The target is a phosphopantetheine-binding protein from Streptomyces gilvifuscus, possibly a single domain of it.

Target sequence: VFDSADAATQPGTEAEQLIADIWSEVLDLPGLDIHTNFFALGGHSLLATRIVSRLRAALNTDIPLALIFDNPTIHTMAIALEELLLETVAEPTAADGASIERTPS

Starting nanobody, numbered sequentially along the chain: QVQLQESGGGLVQAGGSLRLSCAASGNISNIIAAGWYRQAPGKEREFVAGIIVFGRIRYADSVKGRFTISRDNAKNTVYLQMNSLKPEDTAVYYCAVTTRLTRGRGRSADYWGQGTQVTVSS

Modelled complex:
């Protein structure tokens, strides 16, 4: 039996599930379709800021606010998030070599 | 605190195969990404392959189609299957993981293994 419908596509990846959970909490809407536009759900800049803030906390990563504005569905936001994490894996870092950190003043 | 132990390196003829393993122990629930890197004598360490917590994978161009990264979450182990090996693949191979980043996105790997030597003879 084919169990998905175009109008009610549920999260199919772990990134989609994380993002869907955050959107549901912030928007107070259960059962979100991963293809529905954030702004069509009543989203606006304050709610976008809350979503990104929760995502930053969940991943300990400085997720840009532009992520949701440029990628305004759960599906597209998940893809963009995955690409962001993949870029950070590809950069060499300094567990036994040089660090790229700056000391704050 | 995460401890990483690489294994599976050795000497192999060109065209051969090796499988590297990276077993993780300690406080491993916070790992969000893992990768393989290599360093040949006199060269900078370079990225080989990586896998994120969500399962997406990236390879360096020089190894695409020949190497496959995978993981076994039940064993807390990341693998690198290396096929069609070339003398140019000779290097020390390091496993590294990223836990939650405390300084934002400028860092990717927090913990490194000690490395395993791979030598490919012609």
């Amino acid at each position: 039996v084919f169990d998905s419908a175009d109008a009610a596509t549920q999260p199919g990846t772990e990134a989609e599930q994380l993002i869907a959970d955050i959107w549901s909490e912030v928007l107070d809407l259960p059962g979100l379709d991963i293809h529905t536009n954030f702004f069509a759900l009543g989203g606006h800049s304050l709610l976008a800021t809350r979503i990104v803030s929760r995502l930053r906390a969940a991943l300990n990563t400085d997720i840009p606010l532009a992520l949701i504005f440029d990628n305004p569905t759960i599906h597209t936001m998940a893809i963009a998030l995955e690409e962001l994490l993949l870029e950070t894996v590809a950069e060499p870092t300094a567990a036994d070599g040089a660090s790229i950190e700056r000391t704050p003043s | 605190q995460v401890q990483l132990q690489e294994s599976g390196g050795g000497l192999v003829q060109a065209g051969g195969s090796l499988r590297l393993s990276c077993a993780a122990s300690g406080n491993i629930s916070n790992i969000i990404a893992a990768g393989w890197y290599r360093q040949a004598p006199g060269k900078e360490r370079e990225f080989v392959a990586g896998i994120i917590v969500f399962g997406r994978i990236r390879y360096a161009d020089s190894v695409k189609g020949r190497f496959t990264i995978s993981r076994d979450n039940a064993k807390n182990t990341v693998y690198l299957q290396m096929n069609s090996l070339k003398p140019e693949d000779t290097a020390v191979y390091y496993c590294a993981v990223t836990t939650r980043l405390t300084r934002g996105r400028g860092r990717s790997a927090d913990y490194w293994g000690q490395g395993t030597q791979v030598t490919v003879s012609s």

All structures and binding outcomes here are computed predictions, and none comes from an experiment.

The first candidate is S108K in the binder's CDR3, where the serine lies against target T88 and hydrogen-bonds to the backbone of target E91. Predicted affinity is essentially unchanged, and the starting design remains the baseline. The lysine only grazes the target, and binder W112 loses target T93, so these contacts appear dispensable.

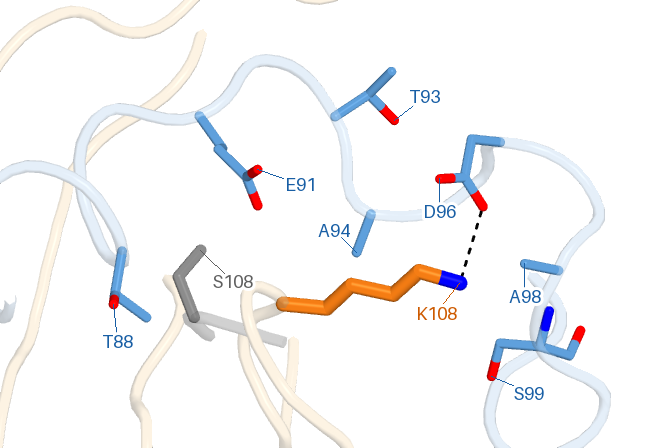
S108K near target T88 and E91, with the old side chain gray, the new one orange and target residues blue. Only one of the repeated predictions is pictured each time, with dashes for its possible hydrogen bonds; the text counts only contacts that most of the models share.

I52M changes a CDR2 isoleucine that rests on the target's helical residues E82, L85 and L86. The result is a large predicted loss, with no reliable placement of the binder. This leucine-rich surface may need a compact, branched side chain more than a long, flexible one.

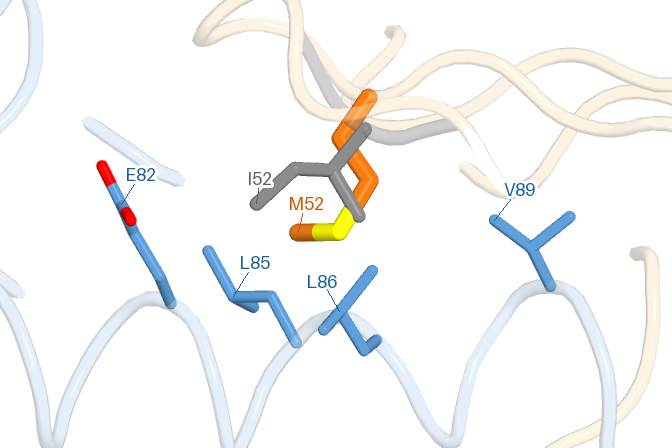
I52M beside target E82, L85 and L86.

The next candidate pairs F54Q with R107E. In CDR2, F54 nestles among target E14, A15, L18, L59, L81, E82 and L85, while R107 in CDR3 touches target E101. Predicted affinity decreases sharply, and the complex has no dependable structure. A polar amide in a largely hydrophobic pocket and a charge reversal near a glutamate are both plausible causes.

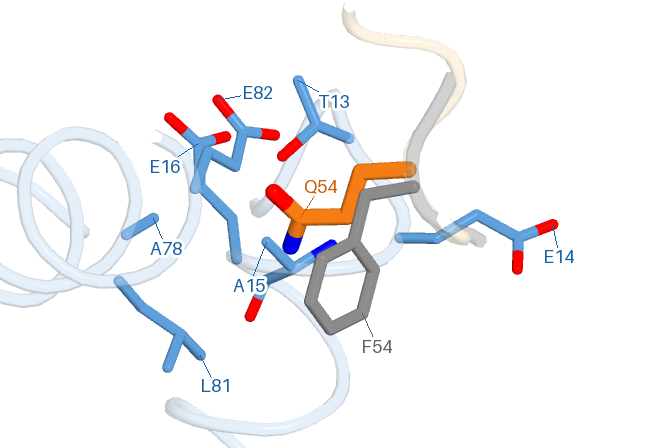
F54Q laid onto the earlier design's pose, near target E14, A15, L81 and E82.

F54Y adds only a hydroxyl to the binder's ring in that pocket. It is predicted to impair binding severely, leaving the pose uncertain. The pocket probably has neither room nor a hydrogen-bond partner for the extra oxygen.

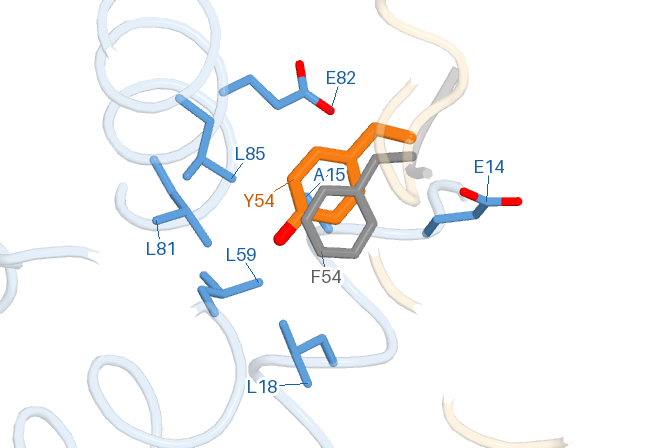
F54Y among target A15, L18, L59, L81 and L85.

R100N shortens a CDR3 arginine that leans on target loop residue N60. This gives a predicted gain and becomes the baseline. The asparagine merely brushes target T61, and binder W112 loses target T93, so the contacts do not explain the gain.

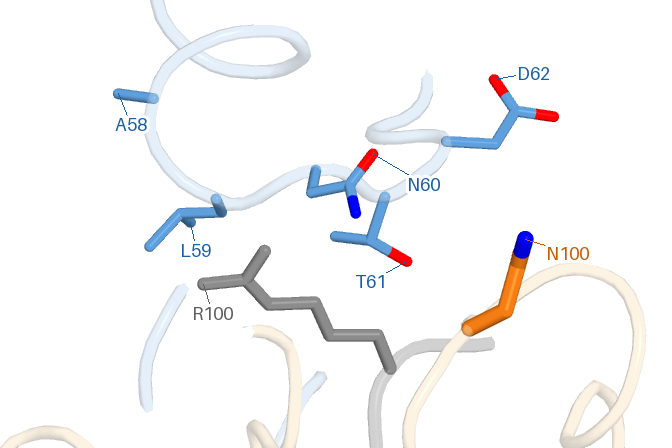
R100N beside target N60 and T61.

In CDR3, binder L101 now contacts target T61, I63 and L84 and makes a backbone hydrogen bond to T61. Mutation L101Y is predicted to destabilize the complex, and the leucine stays. Tyrosine keeps T61 and L84 and adds a backbone bond to target D62, while binder T98 bonds to the backbone of target T88. The contact with I63 disappears, suggesting that the new hydrogen bonds do not repay a poorer hydrophobic fit.

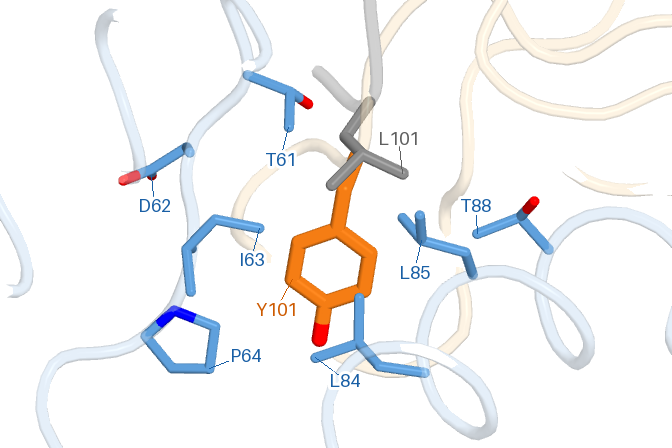
L101Y near target T61, D62, I63 and L84.

R56Y and R107N remove two binder arginines together. R56 in CDR2 forms a salt bridge with target E82, and R107 now forms one with target E87 while touching target T88 and I100. A large predicted loss follows. The binder shifts, with Y56 hydrogen-bonding to E82 and N107 meeting target E91. Giving up charge pairing on an acidic surface is a likely cause, though neither mutation is tested alone.

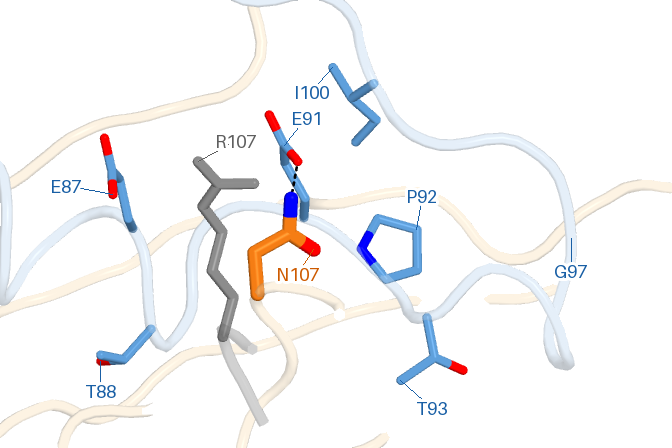
R107N near target E87, T88, E91 and I100.

Another candidate combines G50A, at a CDR2 glycine just within reach of target L86 and V89, with F54Q at the binder's pocket-filling phenylalanine. The pair is predicted to destabilize the complex greatly, and no trustworthy pose emerges. Every replacement of F54 so far is more polar and accompanies a large predicted loss, but the added methyl at position 50 could also contribute.

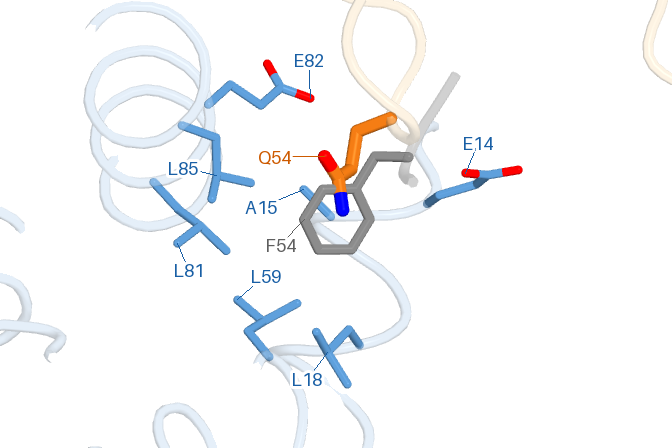
F54Q among target L18, L59, L81 and L85.

G35D puts a charge in CDR1 where glycine skims target V89, and the accompanying I52L rearranges the CDR2 side chain on target E82, L85 and L86. Predicted affinity decreases steeply, with the binder's position unresolved. Aspartate may be poorly tolerated beside valine, and leucine, like methionine, lacks isoleucine's branch near the backbone. Their effects cannot be separated.

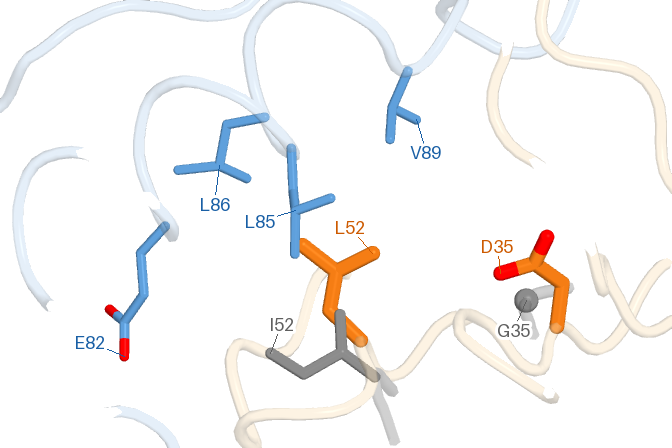
I52L and G35D near target L85, L86 and V89.

N30L replaces a CDR1 asparagine that touches target N60. Predicted binding holds about level, and the baseline is kept. The pose moves and the leucine only brushes target A58, so this position seems to contribute little.

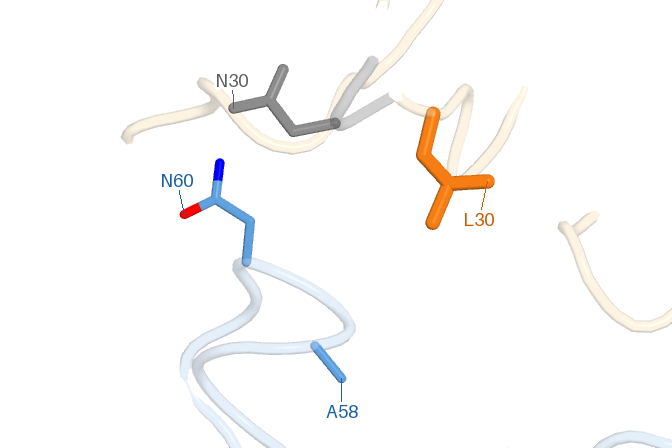
N30L near target A58 and N60.

T98L and G106N both alter CDR3. The threonine touches and hydrogen-bonds to target T88, and the glycine has only a glancing contact with target A95. Together they are predicted to improve binding, and both enter the baseline. In a shifted pose, L98 covers target T88 and V89, binder L101 also reaches T88, and N106 just grazes target A94. Broader hydrophobic contact along the helix may be responsible, although the credit belongs to the pair.

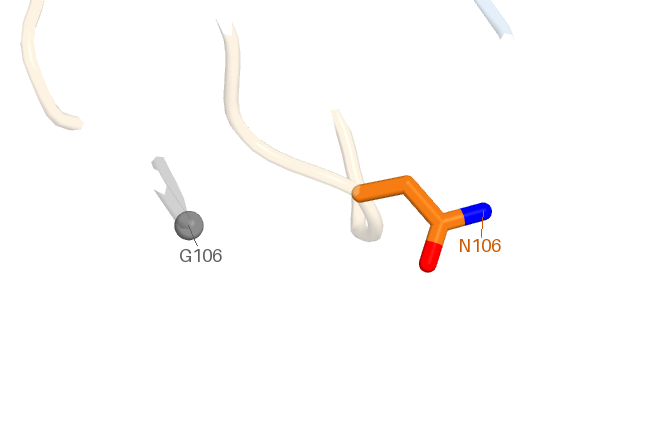
G106N, with the old binder laid onto the new pose and no target residue close enough to be drawn.

S108G removes a CDR3 side chain that by now has no consistent target contact. The outcome is a predicted loss, so serine is retained. The glycine skims target T88, E91 and T93 as the pose shifts. Binder N100 gains target N60, but binder L101 loses target T61 and L84. Since lysine was tolerated here earlier, glycine's flexibility may be what unsettles the loop.

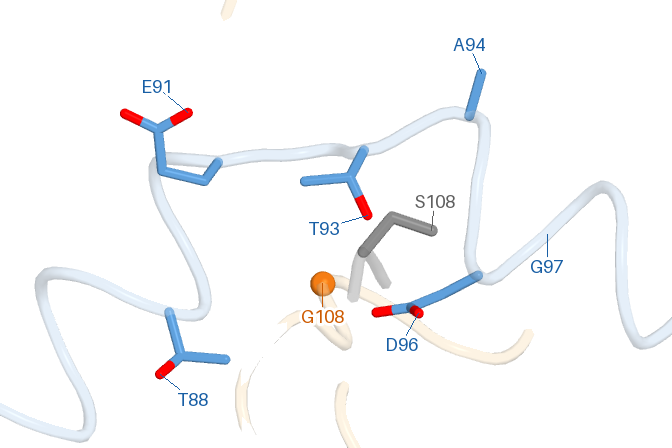
S108G near target T88, E91 and T93.

D110F exchanges a CDR3 aspartate, also without a lasting target contact, for an aromatic ring. Predicted affinity increases, making this the baseline. F110 settles against target T88, V89 and P92, probably covering nonpolar surface that aspartate could not use, and it removes a negative charge near an acidic target. As the pose adjusts, binder I32 gains target L59, Y37 gains target P92, and the T99 backbone bonds to target N60. Binder N30, L98 and L101 give up their respective links to target N60, T88 and T61.

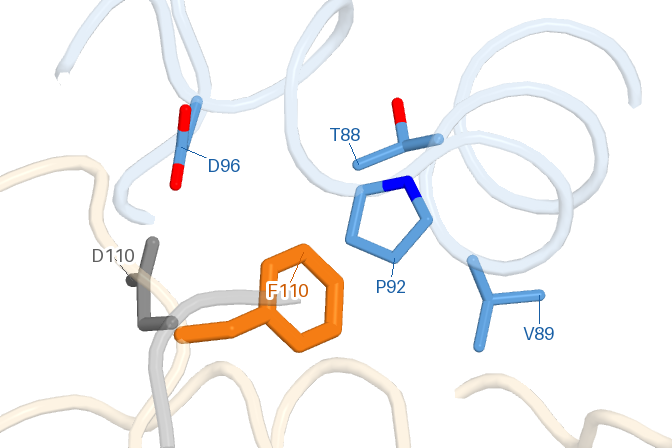
D110F beside target T88, V89 and P92.

G35F places a ring at the CDR1 glycine that lies close to target V89. It is predicted to impair binding heavily. F35 reaches target L86, but the binder moves, its A33 and F47 lose target V89, and its Y37 loses target P92. Together with the candidate carrying G35D, this suggests there is little room for a side chain.

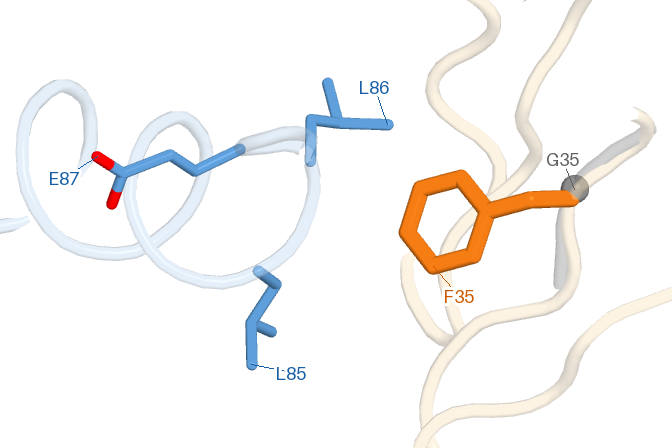
G35F near target L85, L86 and E87, with the old binder laid onto the new pose.

A33S adds a hydroxyl to a CDR1 alanine resting on target V89. There is no appreciable predicted change, and alanine stays. Serine keeps the contact, probably because it is similarly small. Binder L98 and S108 gain contacts with target N60, while binder I32 loses target L85 and W112 loses target P104.

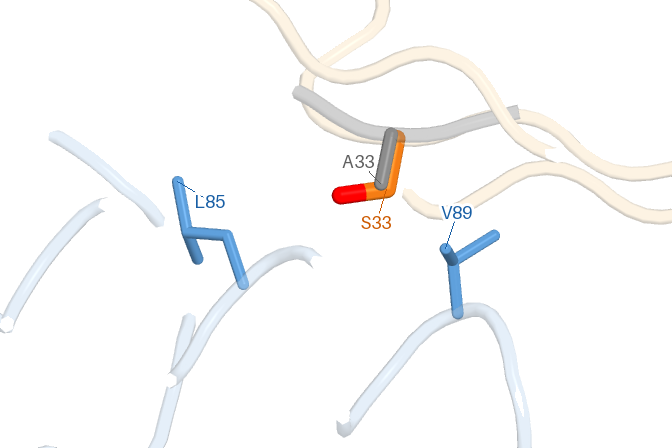
A33S beside target L85 and V89.

I32L alters a CDR1 contact with target L59 and L85, while G50F enlarges the CDR2 glycine bordering target V89. The candidate shows a large predicted loss. L32 keeps both partners and adds target T61, and F50 presses on V89. The pose shifts, restoring some earlier contacts but separating binder A33 from target V89, R56 from target L86 and T99 from target N60. Crowding by F50 is plausible but not isolated.

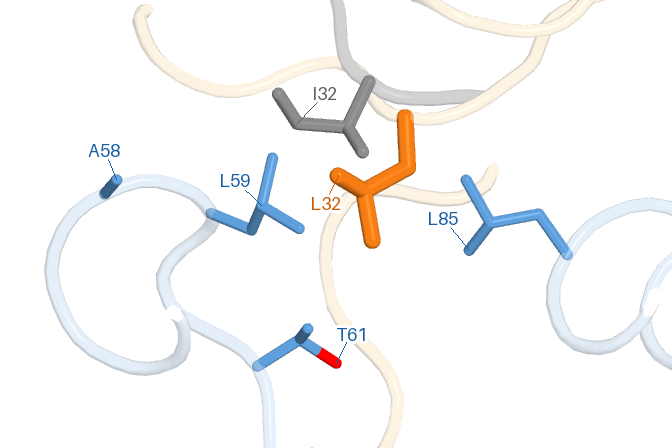
I32L near target L59, T61 and L85.

V53I lengthens a CDR2 valine in light contact with target E14, L59 and L85. Predicted affinity stays about the same, as does the baseline. Isoleucine makes the same faint contacts, so the extra carbon apparently finds nothing to fill, and binder W112 loses target P104.

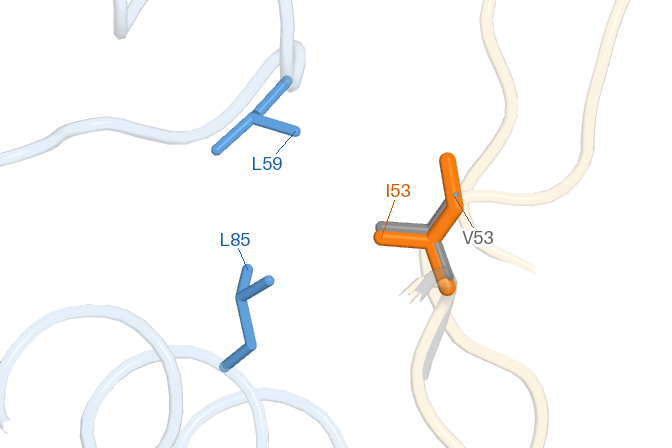
V53I near target L59 and L85.

The best design overall carries T98L, R100N, G106N and D110F, all in CDR3. It shows a large predicted gain over the start, with a confidently modelled interface.

Final sequence: QVQLQESGGGLVQAGGSLRLSCAASGNISNIIAAGWYRQAPGKEREFVAGIIVFGRIRYADSVKGRFTISRDNAKNTVYLQMNSLKPEDTAVYYCAVLTNLTRGRNRSAFYWGQGTQVTVSS

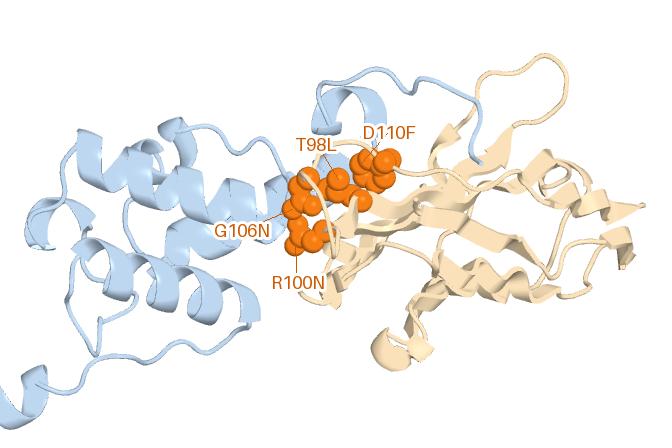
The final complex, with the target pale blue, the binder pale orange and side chains that differ from the start as orange spheres.

The predictions favor a binder that fits the target's hydrophobic helical surface closely. They favor phenylalanine at binder position 54, in the pocket lined by target A15, L18, L59, L81 and L85, and isoleucine at 52 against target L85 and L86. Even tyrosine at 54 or methionine at 52 brings a large predicted loss. Around target V89 and P92, the preferred arrangement is aromatic binder residues Y37, F47, F110 and W112, with a small residue at 33 and glycine at 35. Glycine at 50 also looks safest, although it was only changed in pairs.

At the polar edges, the favored design keeps binder R56 paired with target E82, while its CDR3 hydrogen-bonds to target N60 and, through binder N100, to the backbone of target A58. Binder positions 30 and 53 look tolerant of the hydrophobic swaps tried. The predictions argue against bulk at 35, tyrosine at 101, glycine at 108, and removing the arginines at 56 and 107 together.